# Substitutions in a minibinder against the ribonuclease P protein

The target was the ribonuclease P protein component of Nitrosospira multiformis.

Target sequence: MLQVFAKPNGLLHSRLGLIVAGKIERLAVNRNRVKRVLREVFRARQEDMAGLDLVMRLRCRASDRSPVQLADEARRLMIRLQQCRE

Starting minibinder: DYYEEAKEMAEELKEALEEVLGEPVYMLKDEESGDYILMVDVKGDLLVVVVTTDPDIQVFPDATDDELDLSWFSEGVVEKVLEFIREEFGL

Structure prediction before any mutation:
């Protein structure tokens, strides 16, 4: 449902970019809900990601799923990304 | 699908963005789709642009919930993308 990409940024903090395309989530209210969930997950681990720019890309419609499922997937991907830094 | 052409379009757009923004543009390939993801700093915010093999250009400014999605075949598509970015960031 979700992909995460990362690159070094040369900074002391991290930044997030979101790809939640209208072709994947047609209704703006649903896109905004997805973005809010992803921003919250990022903010909770933002300090652990210092030095990286992250991009999260929604690959399939998330509005048919629980917000908890989306958040759990995003969290797992960020944890995996943090572990692969080492 | 326009897999090989996507790289050329992404490189053209990267060069145009670097010229207008004065910042380096990072290019990543999404190996699953063949799409290209461009990332650039605009006034401290991360601007994301996707060049898809469908083929279109999608622009996702971080500072707003706005989105631009244009076919490669739109007249003056690169100029339209640049104008959208100027407008969103007050350039």
């Amino acid at each position: 449902m979700l992909q995460v990409f990362a690159k070094p940024n040369g900074l002391l903090h991290s930044r997030l970019g979101l790809i939640v395309a209208g072709k994947i989530e047609r209704l703006a209210v649903n896109r905004n809900r997805v973005k809010r969930v992803l921003r919250e997950v990022f903010r909770a681990r933002q300090e652990d990601m210092a030095g990286l720019d992250l991009v999260m890309r929604l690959r399939c419609r998330a509005s048919d799923r629980s917000p908890v499922q989306l958040a759990d997937e995003a969290r797992r991907l960020m944890i995996r990304l943090q572990q692969c830094r080492e | 699908d326009y897999y090989e052409e996507a790289k050329e379009m992404a490189e053209e757009l990267k060069e145009a963005l670097e010229e207008v923004l004065g910042e380096p543009v990072y290019m990543l390939k999404d190996e699953e789709s063949g799409d290209y993801i461009l990332m650039v700093d605009v006034k401290g915010d991360l601007l994301v642009v996707v060049v898809t093999t469908d083929p279109d250009i999608q622009v996702f400014p971080d500072a707003t919930d706005d989105e631009l999605d244009l076919s490669w075949f739109s007249e003056g598509v690169v100029e339209k993308v640049l104008e959208f970015i100027r407008e969103e960031f007050g350039l």

All structures and outcomes here were predicted by computation, and none was tested experimentally.

1. The first round introduced D35Y, T52Q and D69Y into the binder, and predicted affinity decreased sharply. Asp35 had formed a salt bridge with target Arg57, and Asp69 another with target Lys23. None of the new side chains held a steady contact, so the loss of two charge pairs was the likely cost. The starting sequence remained the working design.

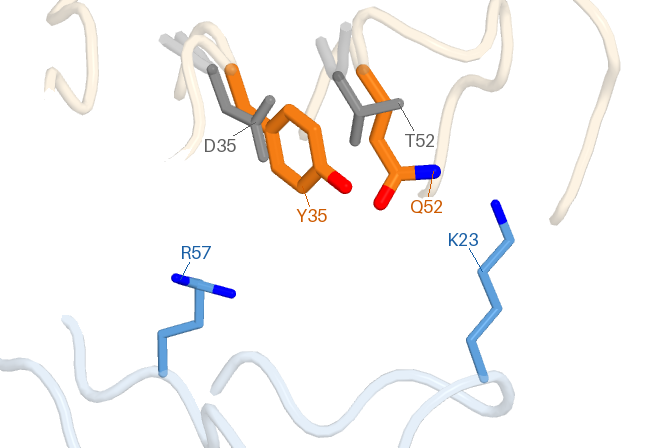
D35Y and T52Q near target Lys23 and Arg57, with old side chains gray, new ones orange and target residues blue. These views use one predicted model apiece and draw its polar contacts as dashes; some don't hold up in repeat predictions, and the text doesn't count them.

2. S33Q, D41W and L46R also brought a large decrease in predicted affinity. Gln33 gained a hydrogen bond to target Arg59, but Trp41 lay against target Arg15 without the aspartate's salt bridge. Arg46 paired with target Asp53, where leucine had packed, yet also sat close to Arg15. That target arginine had lost an acid and gained a positive neighbor, which probably outweighed the new bonds.

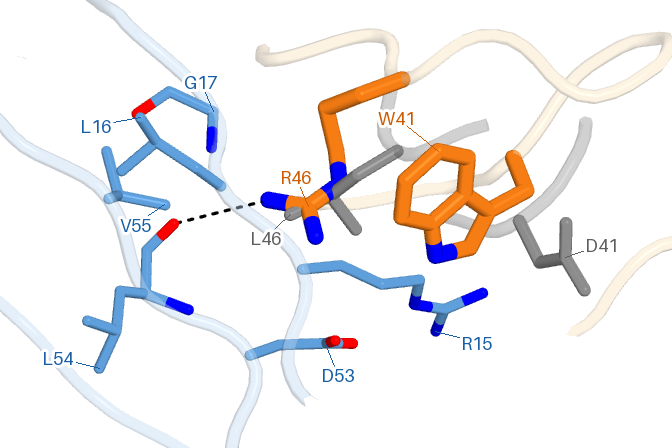
L46R and D41W beside target Arg15, Asp53 and Leu54.

3. With D35E, I37V and L46K, predicted affinity fell steeply, and the binder could not be placed reliably. Ile37, on the second strand, had covered target Phe5 and Ile19. Shortening it while putting a positive charge at 46 may have hurt, but there were no trustworthy new contacts to check.

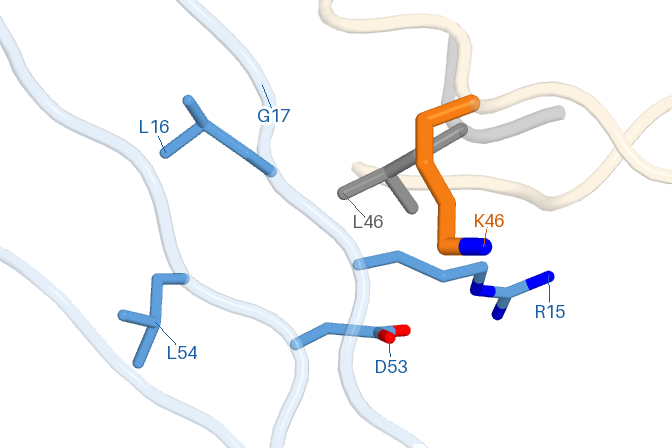
L46K laid onto the working design's pose, near target Arg15 and Asp53.

4. D30S, L46R and F60Y greatly decreased predicted affinity, again leaving the binding mode uncertain. Asp30, on the first strand, had hydrogen-bonded to target Gln3, rested on Phe5 and paired with Arg57, a lot to ask of serine. All three variants with a basic residue at 46 had now fared badly, though always alongside other substitutions.

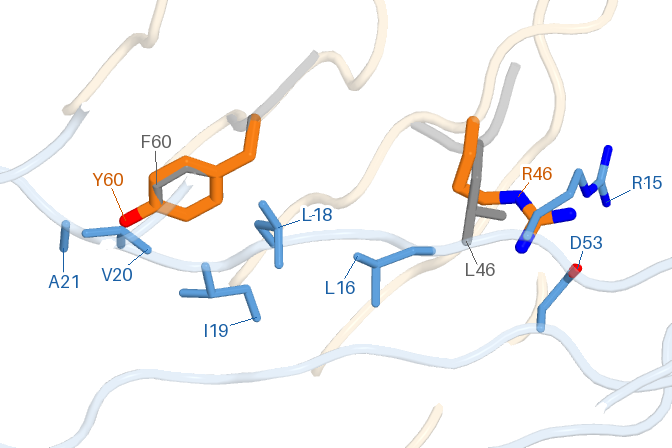
L46R and F60Y overlaid on the working design's pose, with target Arg15, Ile19 and Asp53.

5. Predicted affinity decreased with D35E, D65N and E67Q. Glu35 preserved the salt bridge to target Arg57, whereas Asn65 exchanged one with target Lys35 for a hydrogen bond to Asn32. Gln67 only grazed the target loop where glutamate had held Ala21 and the Gly22 backbone. Neutralizing both acids may have loosened this binder loop.

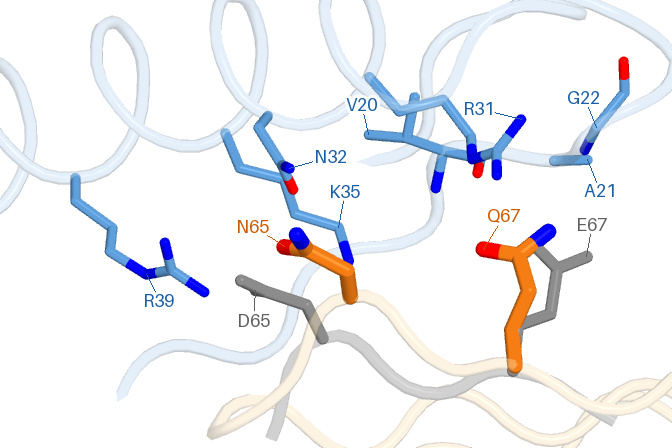
E67Q and D65N among target Ala21, Gly22, Asn32 and Lys35.

6. D30Q, G44M and V50T produced a marked drop in predicted affinity. Of the aspartate's contacts, Gln30 kept only target Arg57, now through a hydrogen bond. Thr50 largely let go of target Ile19, plausibly because a hydroxyl suits that hydrocarbon less than valine's methyl does. Met44, like the glycine, hardly engaged target Arg15.

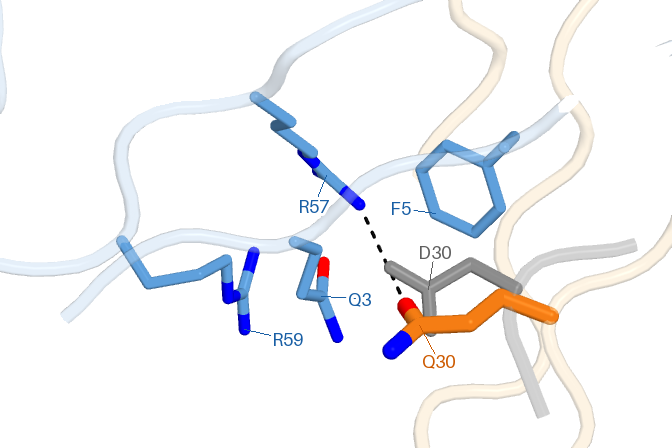
D30Q with target Gln3, Phe5, Arg57 and Arg59.

7. Combining D35E, T52N and D62L lowered predicted affinity. Leu62 settled against target Leu16, Leu18 and Arg39, where aspartate had made little contact, and Glu35 still paired with target Arg57. However, binder Asp65 lost its salt bridge to target Lys35, and binder Met39 and Glu67 lost packing. The new hydrophobic contact apparently did not repay these losses.

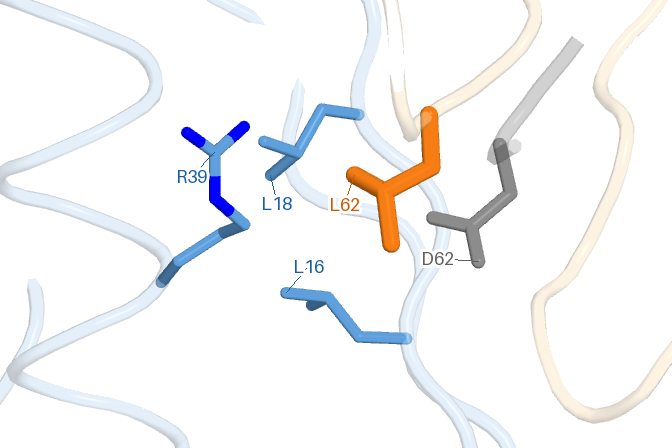
D62L beside target Leu16, Leu18 and Arg39.

8. K7E, F60Y and S71D left predicted affinity about the same. Binder positions 7 and 71 had no lasting target contact before or after. On the fourth strand, Tyr60 stayed on target Ile19 and traded Ala21 for Val20, suggesting that the site tolerated a hydroxyl on the ring. The variant was not kept.

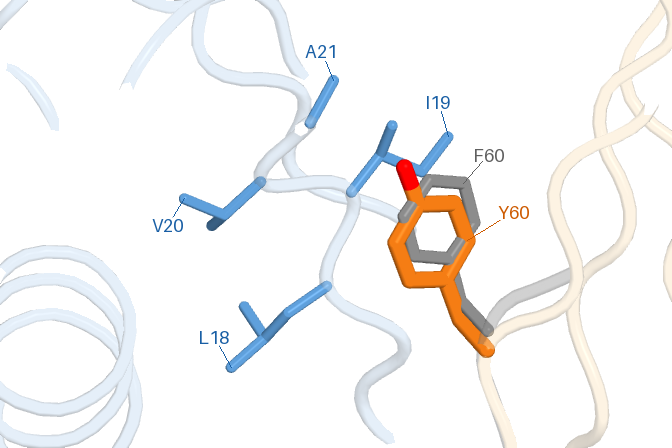
F60Y against target Ile19, Val20 and Ala21.

9. Predicted affinity was also essentially unchanged by K29I, Q58E and F60Y. Ile29 stayed out of the interface, Glu58 remained at its margin, and Tyr60 again lay on target Ile19 and Val20. Binder Asp54 gained a salt bridge to target Lys23 while binder Asp65 lost its own to Lys35, so gains and losses may have cancelled. Nothing was carried forward.

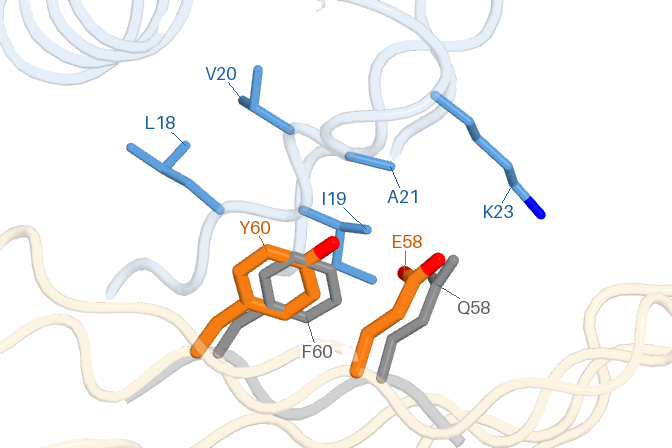
F60Y and Q58E near target Ile19, Val20, Ala21 and Lys23.

10. After V48F, V50Q and E67R, predicted affinity decreased drastically, and no dependable pose emerged. Both third-strand valines had packed against target Ile19, with Val48 also covering Gly17 and Val55. A bulky ring and a polar amide probably fitted that surface poorly, and Arg67 added positive charge near a basic part of the target.

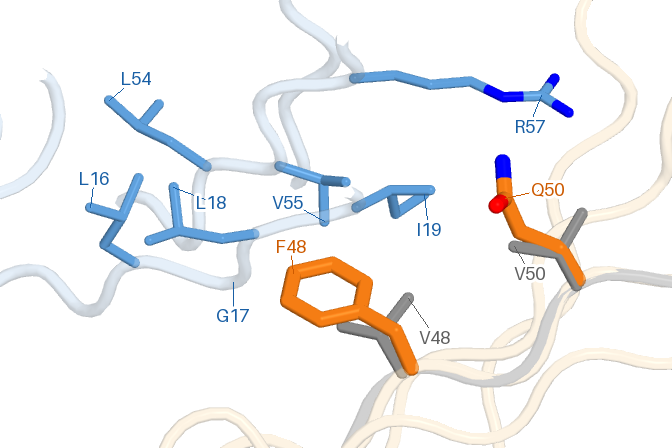
V48F and V50Q superimposed on the working design's pose, with target Gly17, Ile19 and Val55.

11. L28A, V50I and D56S cut predicted affinity substantially. Ile50 retained target Ile19 and reached Arg57, but Ala28 lost the leucine's contact with target Phe5, and Ser56 gave up a salt bridge to target Lys23. Those two losses seemed the likelier cause, although binder Ile37 also slipped off Ile19.

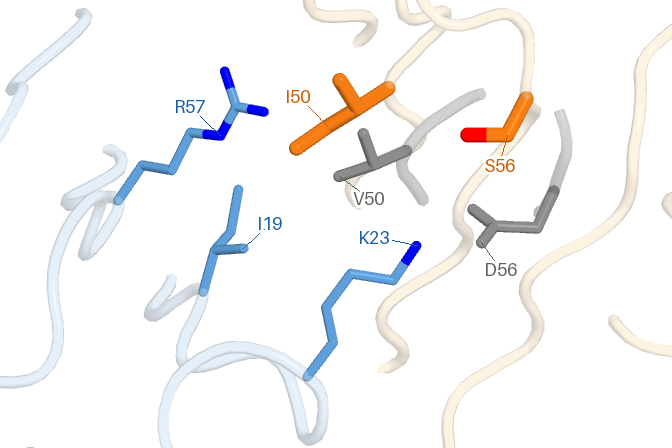
V50I and D56S with target Ile19, Lys23 and Arg57.

12. The round with D30V, E32R and E67W decreased predicted affinity. Val30 still touched target Phe5 but could not bond to Gln3 or Arg57. Trp67 leaned on target Gly22 without the former backbone hydrogen bond, and Arg32 found no steady partner. Packing alone appeared a poor replacement for these polar contacts.

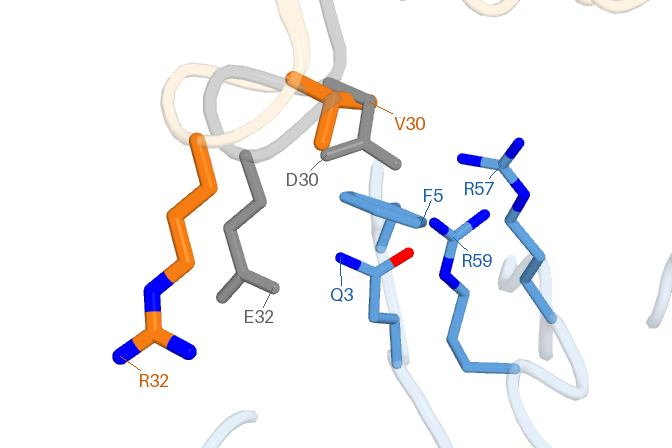
D30V and E32R near target Gln3, Phe5, Arg57 and Arg59.

13. E32R, F60R and D69R caused a large decrease in predicted affinity. Arg60 kept target Ile19 but lost Ala21, and Arg69 forfeited the salt bridge to target Lys23. Arg32 merely brushed target Gln3 and Arg59. Three added arginines were probably unwelcome on such a positively charged face.

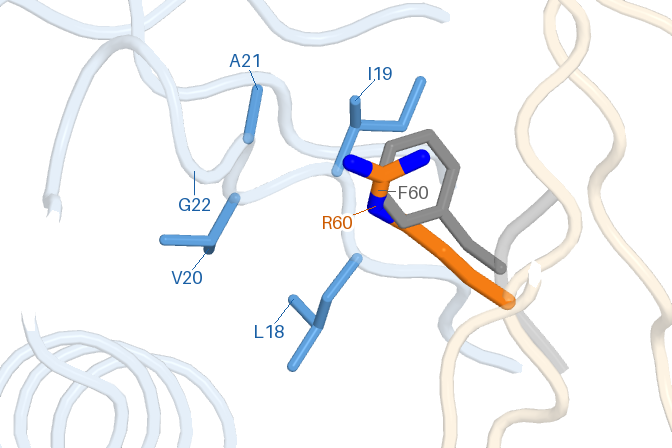
F60R alongside target Ile19, Val20 and Ala21.

14. D41N, T52S and D65H made no appreciable difference to predicted affinity. Asn41 replaced the salt bridge to target Arg15 with a hydrogen bond, His65 held target Lys35 through a backbone hydrogen bond instead of a charge pair, and Ser52 made no steady contact. A new backbone bond between binder Leu46 and target Leu16 may have compensated. The working design stayed as it was.

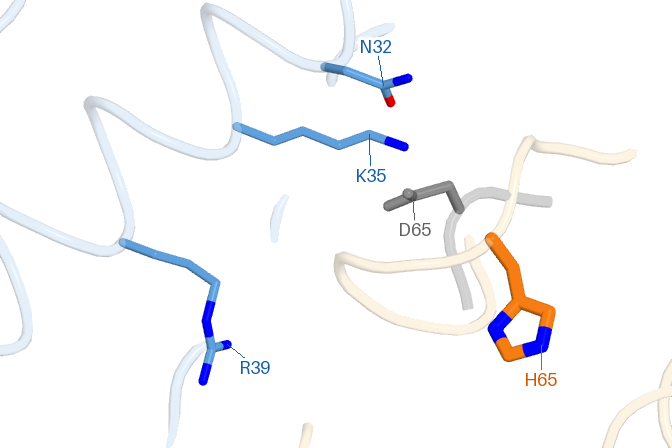
D65H with target Asn32, Lys35 and Arg39.

15. Predicted affinity dropped heavily with D30Y, D35F and V48I. Both new rings packed against target Phe5, but both salt bridges to target Arg57 disappeared. Ile48 kept target Gly17 and Ile19 while losing Val55. Aromatic contact apparently could not make up for stripping the acids from around that arginine.

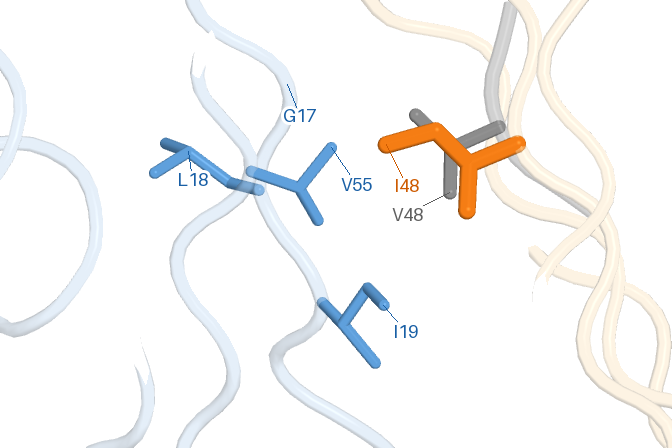
V48I among target Gly17, Ile19 and Val55.

16. Y26D, D30A and V50Q reduced predicted affinity. Asp26 stayed against target Lys7, as tyrosine had, but brought its charge close to target Asp53. Ala30 retained only target Phe5. Gln50 kept target Ile19 and hydrogen-bonded to Arg57, perhaps softening the loss of the aspartate at 30.

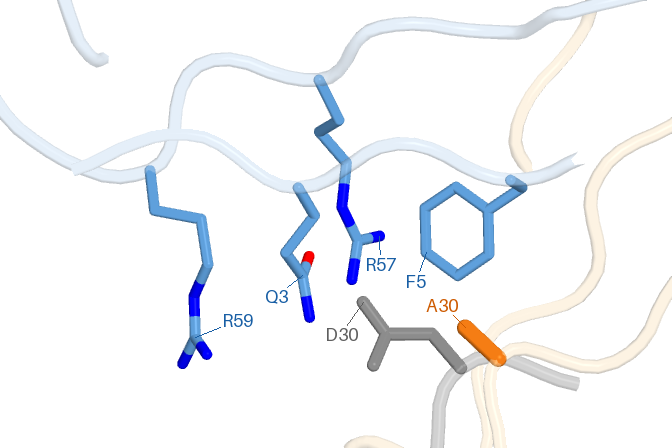
D30A beside target Gln3, Phe5 and Arg57.

17. With D1S, D54E and E67Q, predicted affinity increased. Gln67 kept the glutamate's contacts with target Ala21 and Gly22 and added a hydrogen bond to the Val20 backbone, consistent with an amide's ability to donate as well as accept. Glu54 just reached target Lys23, and Ser1 remained outside the interface. E67Q had not formed these bonds in round 5, so any benefit probably depended on its neighbors. All three substitutions entered the working design.

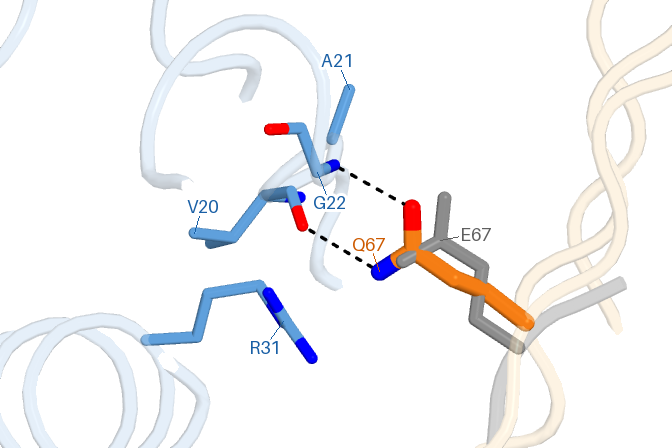
E67Q with target Val20, Ala21, Gly22 and Arg31.

18. Adding E32P, E54Y and F60W to that design decreased predicted affinity sharply. Trp60 spread over target Ile19, Val20 and Ala21, Tyr54 lay against target Lys23, and Pro32 had no steady partner. Meanwhile, binder Gln67 lost its hold on Val20 and Ala21, and binder Ile37 left Ile19. The larger indole may have crowded out these contacts.

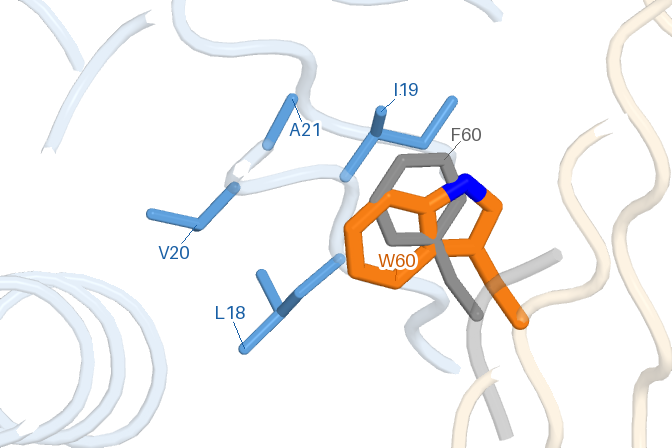
F60W against target Leu18, Ile19, Val20 and Ala21.

19. F60Y, D69E and F73L increased predicted affinity over the round 17 design and were kept. Tyr60 packed against target Ile19 and Val20 and hydrogen-bonded to the Ala21 backbone, a bond absent in rounds 8 and 9. Glu69 exchanged the salt bridge to target Lys23 for a hydrogen bond to the Gly22 backbone, which binder Gln67 released. Binder Asp65 moved its salt bridge from target Lys35 to Arg39, and Leu73 made no steady contact. The rearranged bonding may explain the gain, but no one substitution could be credited.

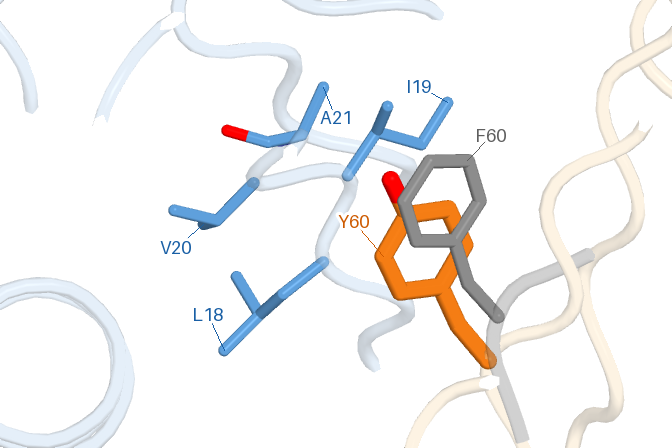
F60Y beside target Leu18, Ile19, Val20 and Ala21.

The best design overall came from round 19. It carried D1S, D54E, F60Y, E67Q, D69E and F73L, with a confidently modelled interface and a predicted affinity far above that of the start.

Final sequence: SYYEEAKEMAEELKEALEEVLGEPVYMLKDEESGDYILMVDVKGDLLVVVVTTEPDIQVYPDATDDQLELSWLSEGVVEKVLEFIREEFGL

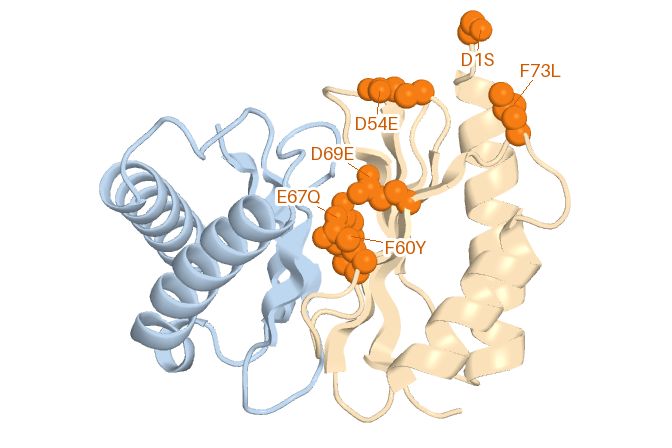
The whole final complex, with the target pale blue, the binder pale orange and side chains that differ from the start as orange spheres.

Since substitutions always came in threes, the preference at any one position is an inference. The predictions favored a hydrophobic center, with binder Leu28, Ile37, Val48 and Val50 covering target Phe5 and Ile19, and acids around it to meet the target's basic residues. Binder Asp30 and Asp35, both paired with target Arg57, were the clearest case: every variant that replaced either had lower predicted affinity, even with glutamate at 35. The acids at binder positions 41 and 65 seemed more negotiable.

Along the target loop from Val20 to Lys23, the favored combination was Tyr60, Gln67 and Glu69 hydrogen-bonding to the backbone, with Glu54 pairing with the lysine. The predictions disfavored variants with a basic residue at binder position 46, arginine or tryptophan at 60 or 67, replacements for the valines at 48 and 50, or aromatic rings in place of the acids at 30, 35 and 69.